# Designing a minibinder against an acyl carrier protein

A surface that mixes acidic and hydrophobic side chains poses a chemical problem: a binder must cover the nonpolar patches without stripping water from charged groups and leaving them unpaired. The site studied here, on an acyl carrier protein from Myxococcota, was such a surface.

Target sequence: MQRSELFEMFQRMATEIAEKDFSGVTQDSNIQELGLDSLSTLELVGAMERELGVQIPDEQLVGIQTVGQLLELVENRMA

Starting minibinder, 73 residues: SIREILRALNSREMKLHFIRFVRKFRRFRRRRLSEEELRELFRELQEFMEAFQENGYSMEEFIEFILELMRRR

All structures and outcomes below were computed rather than measured, so they are plausible but unverified predictions. Each step mutated the binder and was compared with the working design, the best one up to that point.

## 1. Positions 20, 23, 26 and 72

The first step put glutamine in place of both Arg20 and Arg72, lysine in place of Arg23 and methionine in place of Arg26. The variant was predicted to bind far less strongly than the starting design.

Arg20 had formed a salt bridge with target Glu59, Arg23 with target Glu49 and Asp58, and Arg72 with target Asp37. Arg26 had hydrogen-bonded to the backbone of target Leu39. The variant could not be placed reliably. Lost charge pairing was a plausible cause, but no single mutation could be blamed.

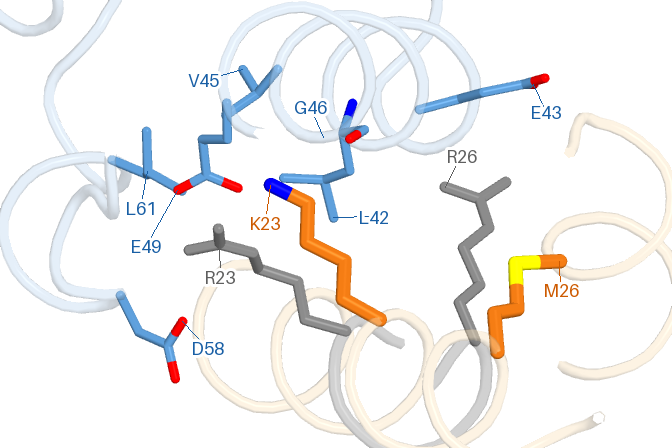
Lysine in place of Arg23 and methionine in place of Arg26, laid onto the earlier pose, with old side chains gray, new ones orange and target residues, including Glu43, Glu49 and Asp58, blue. Only one of the repeated predictions is pictured each time, with dashes for its possible hydrogen bonds; the text follows the consensus of the predictions, so the two can differ.

## 2. Position 23

Glutamine in place of Arg23 was expected to weaken binding greatly.

From helix 2, arginine had reached two target carboxylates and the backbone of target Ile56 while resting against target Leu61. Glutamine can donate hydrogen bonds but is shorter and neutral, which probably explained why no dependable binding arrangement emerged.

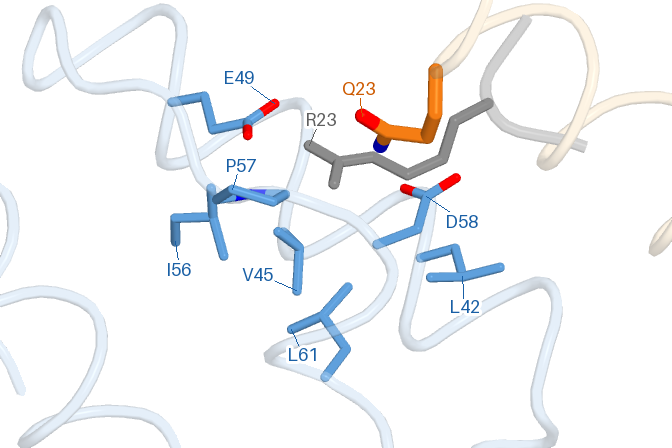
Glutamine in place of Arg23, with target Glu49, Ile56, Asp58 and Leu61.

## 3. Positions 15, 18, 26 and 72

This step put isoleucine in place of Lys15, leucine in place of Arg26 and tyrosine in place of both Phe18 and Arg72. Predicted binding improved, and the variant became the working design.

On helix 2, Ile15 kept the contact with target Val62. Tyr18 gained a hydrogen bond to target Ser38 but lost touch with target Leu39. Leu26 gave up arginine's backbone hydrogen bond and lay against target Leu42 and Glu43. In the terminal loop, Tyr72 traded the salt bridge with target Asp37 for a hydrogen bond to target Glu43. Nonpolar bulk and hydroxyl groups may have suited this mixed surface, though the credit belonged to the set.

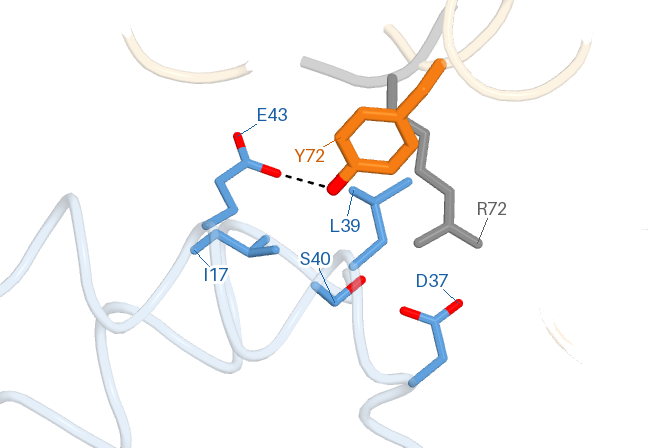
Tyrosine in place of Arg72, with target Asp37, Leu39, Ser40 and Glu43.

## 4. Position 12

With proline in place of Arg12, the variant was predicted to bind about as strongly as the working design, and was set aside.

Arginine, on helix 2, had only grazed target Glu59 and Val62, and proline still brushed the valine. Apparently there was little to lose.

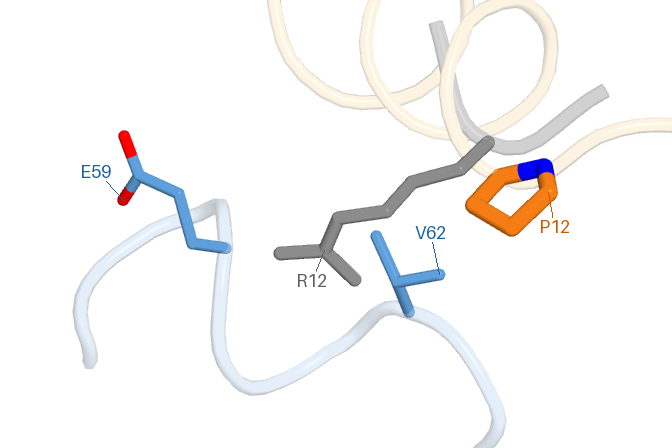
Proline in place of Arg12, with target Glu59 and Val62.

## 5. Position 68

Aspartate in place of Glu68 was expected to leave binding about as it was, and was not kept.

The mutation shortened a helix 4 side chain while preserving its charge. Neither residue made lasting contact with the target.

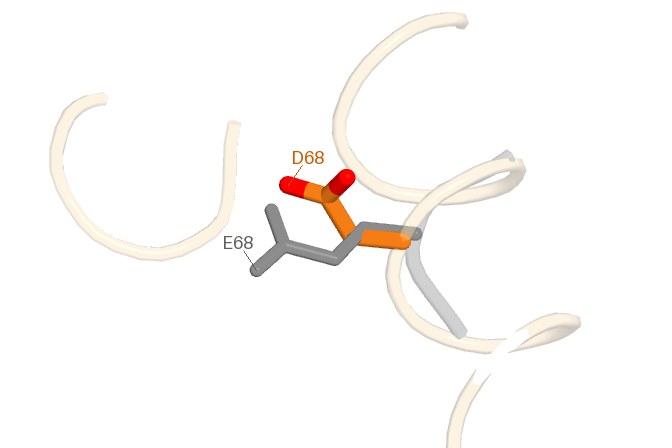
Aspartate in place of Glu68, with no target residue near enough to draw.

## 6. Position 69

With isoleucine in place of Leu69, computed binding improved, and the mutation was carried forward.

This helix 4 position actually loosened its contact with target Leu39, while binder Tyr72 gained contact with target Ser40. Isoleucine branches closer to the backbone and may have helped the nearby loop settle, but its own contacts did not explain the gain.

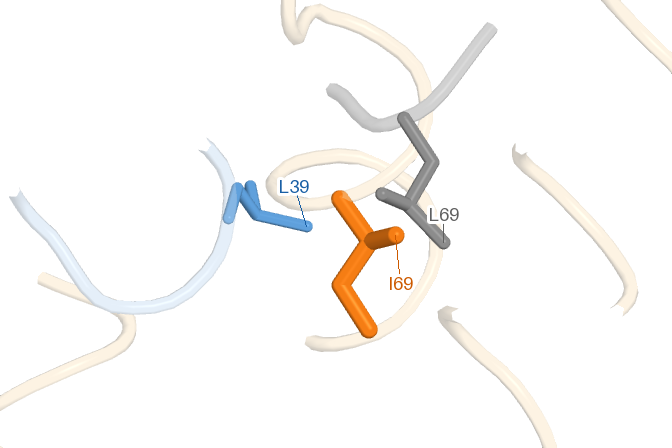
Isoleucine in place of Leu69, with target Leu39.

## 7. Position 5

With leucine in place of Ile5, the modelled variant bound about as strongly as the working design, which was retained.

Neither isomer engaged the target steadily from this helix 1 position.

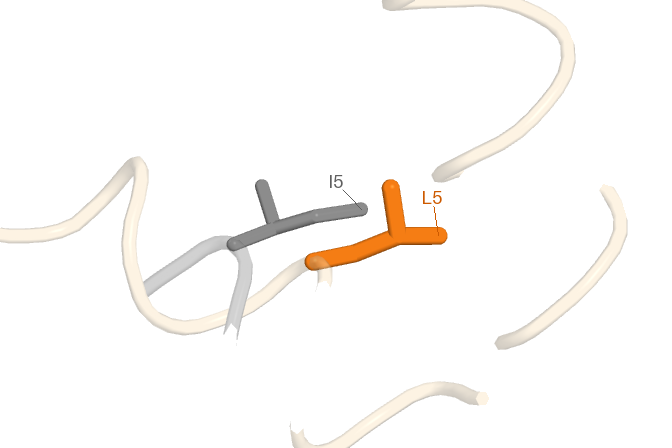
Leucine in place of Ile5, with no target residue near enough to draw.

## 8. Positions 15, 18, 20 and 22

This step put valine in place of Ile15, aspartate in place of Tyr18, serine in place of Arg20 and leucine in place of Val22. Together they were expected to weaken binding severely, and were discarded.

No trustworthy complex emerged. Aspartate brought negative charge toward an acidic target, serine could not reproduce the salt bridge with target Glu59, and leucine added bulk where valine had fitted against target Leu39 and Leu42. Any of these, or the smaller side chain facing target Val62, could have contributed.

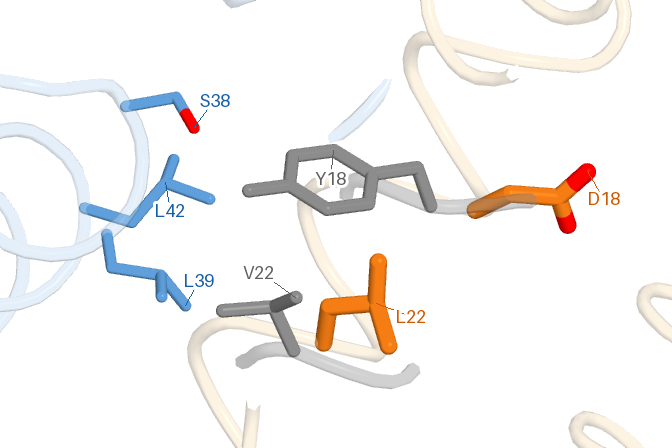
Aspartate in place of Tyr18 and leucine in place of Val22, laid onto the earlier pose beside target Ser38, Leu39 and Leu42.

## 9. Position 23

With tyrosine in place of Arg23, predicted binding was greatly impaired, and arginine stayed.

The variant's position on the target was uncertain. Tyrosine is large but, like glutamine, cannot form salt bridges with target Glu49 and Asp58. Both results suggested a need for arginine's charge and multiple hydrogen-bond donors.

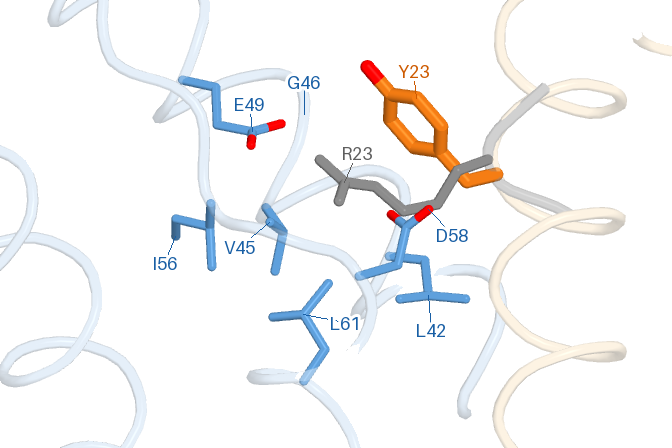
Tyrosine in place of Arg23, laid onto the earlier pose beside target Glu49, Ile56 and Asp58.

## 10. Position 45

With methionine in place of Leu45, the variant was predicted to bind about as strongly as the working design, and was not adopted.

Neither side chain held a target contact from helix 3. Binder Arg12 gained contact with target Val62, without evident benefit.

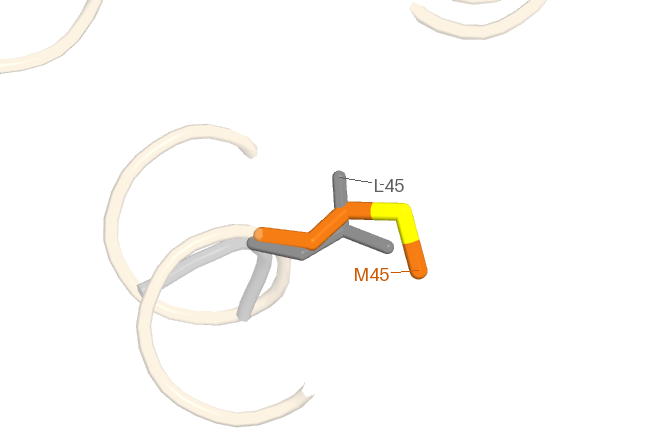
Methionine in place of Leu45, with no target residue near enough to draw.

## 11. Position 72

Serine in place of Tyr72 was expected to weaken binding, so tyrosine remained.

Tyrosine had lain across target Leu39, Ser40 and Glu43, hydrogen-bonding to the latter two. Serine merely skimmed the leucine, and a contact gained between binder Arg12 and target Val62 did not compensate. The ring probably supplied both packing surface and reach for the hydroxyl.

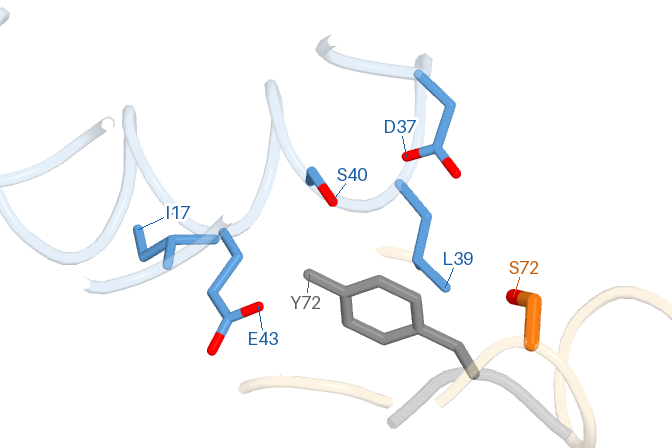
Serine in place of Tyr72, with target Leu39, Ser40 and Glu43.

## 12. Positions 3, 18, 23 and 26

This step put alanine in place of both Arg3 and Leu26, phenylalanine in place of Tyr18 and tyrosine in place of Arg23. Computed binding was severely impaired, and none was kept.

The variant had no reliable placement. Phenylalanine lacked the hydroxyl that had bonded to target Ser38, and Ala26 offered less surface to target Leu42. However, Tyr23 alone had already caused a large predicted loss, so the other mutations could not be judged.

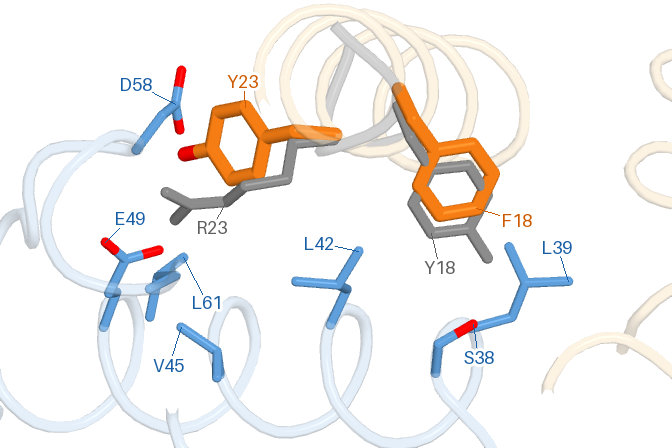
Tyrosine in place of Arg23 and phenylalanine in place of Tyr18, laid onto the earlier pose beside target Ser38, Leu42, Glu49 and Asp58.

## 13. Position 6

With phenylalanine in place of Leu6, the modelled variant bound about as strongly as the working design, and leucine stayed.

The ring reached from helix 1 to target Ser38, whereas leucine had no steady contact in the working design. Touching a small polar residue presumably buried little nonpolar surface.

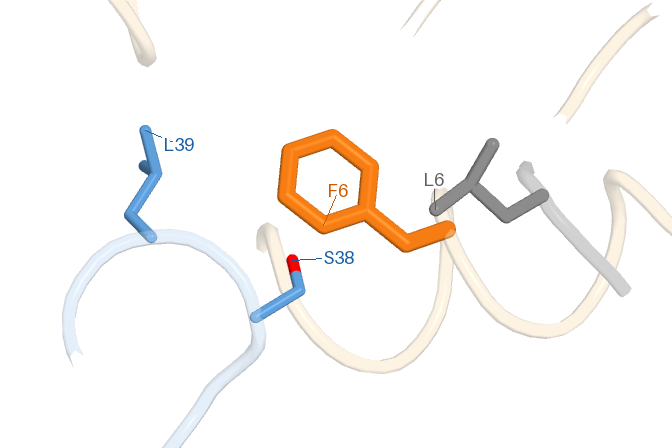
Phenylalanine in place of Leu6, with target Ser38 and Leu39.

## 14. Position 3

Glutamate in place of Arg3 was expected to improve binding, and entered the working design.

Arginine had made no lasting target contact from helix 1. Glutamate hydrogen-bonded to target Gln32 and to both the side chain and backbone of target Ser38. Local hydrogen-bond donors apparently made a carboxylate useful even against an acidic protein.

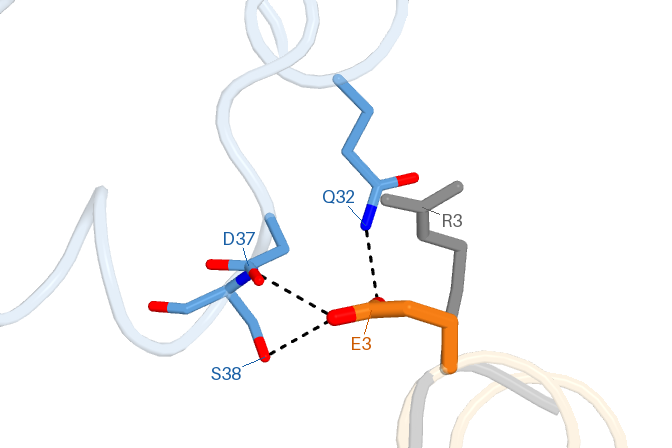
Glutamate in place of Arg3, with target Gln32, Asp37 and Ser38.

## 15. Positions 12, 20, 23 and 72

This step put methionine in place of Arg12, isoleucine in place of Arg23 and leucine in place of both Arg20 and Tyr72. Predicted binding was greatly impaired, and the working design stood.

No convincing complex was found. These nonpolar side chains could not replace the salt bridges of Arg20 and Arg23, the hydrogen bonds of Tyr72, or the bond Arg12 by then made to the backbone of target Glu59. Their separate costs remained unknown.

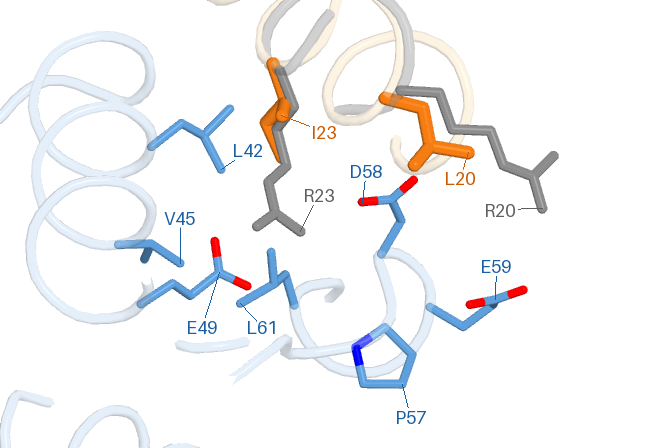
Isoleucine in place of Arg23 and leucine in place of Arg20, laid onto the earlier pose beside target Glu49, Asp58 and Glu59.

## 16. Positions 3, 18, 26 and 69

This step put aspartate in place of Glu3, glutamine in place of Tyr18, phenylalanine in place of Leu26 and leucine in place of Ile69. The variant was predicted to bind far less strongly than the working design, and was dropped.

The shorter Asp3 lost glutamate's hydrogen bonds. Gln18 still bonded to target Ser38 but lost the ring's packing, and binder Glu68 approached the like-charged target Asp37. Together these changes may have outweighed the added packing of binder Phe26, Phe65 and Leu69 against target Leu39.

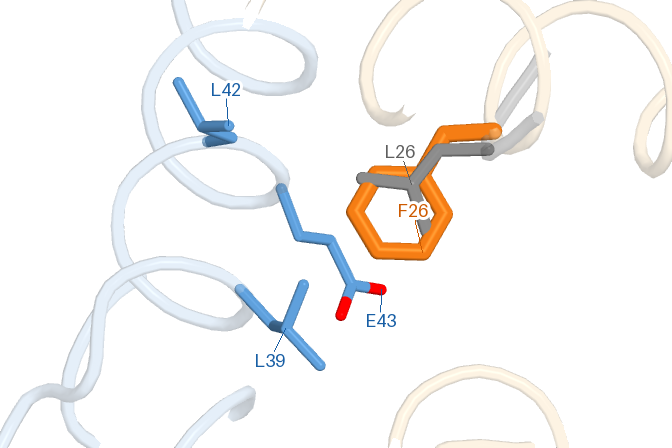
Phenylalanine in place of Leu26, with target Leu39, Leu42 and Glu43.

## What this target wants from a binder

The best design combined the mutations of steps 3, 6 and 14. Its interface was modelled with confidence, and it was predicted to bind far better than the start.

Final sequence: SIEEILRALNSREMILHYIRFVRKFLRFRRRRLSEEELRELFRELQEFMEAFQENGYSMEEFIEFILEIMRYR

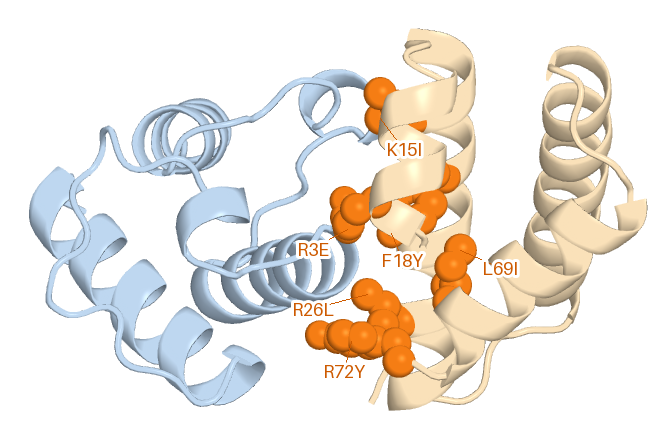
The whole final complex, with the target pale blue, the binder pale orange and side chains that differ from the start as orange spheres.

The predictions favored an interface carried by binder helix 2. Arg23 paired with target Glu49 and Asp58, and Arg20 with target Glu59. Beside them, the binder's aliphatic Ile15, Leu16, Ile19, Val22 and Leu26 covered target Leu39, Leu42, Leu61 and Val62, although none of these was tested alone.

Around that core, the predictions favored polar groups with enough reach: glutamate at position 3 for target Gln32 and Ser38, and tyrosine at 72 for target Ser40 and Glu43. Isoleucine was preferred to leucine at 69, while tyrosine at 18 was supported only as part of a set.

The clearest changes to avoid were replacing binder Arg23 and shrinking Tyr72 to serine. Combinations that traded polar contacts for hydrophobic bulk were also disfavored, and conservative swaps away from the interface brought no predicted gain.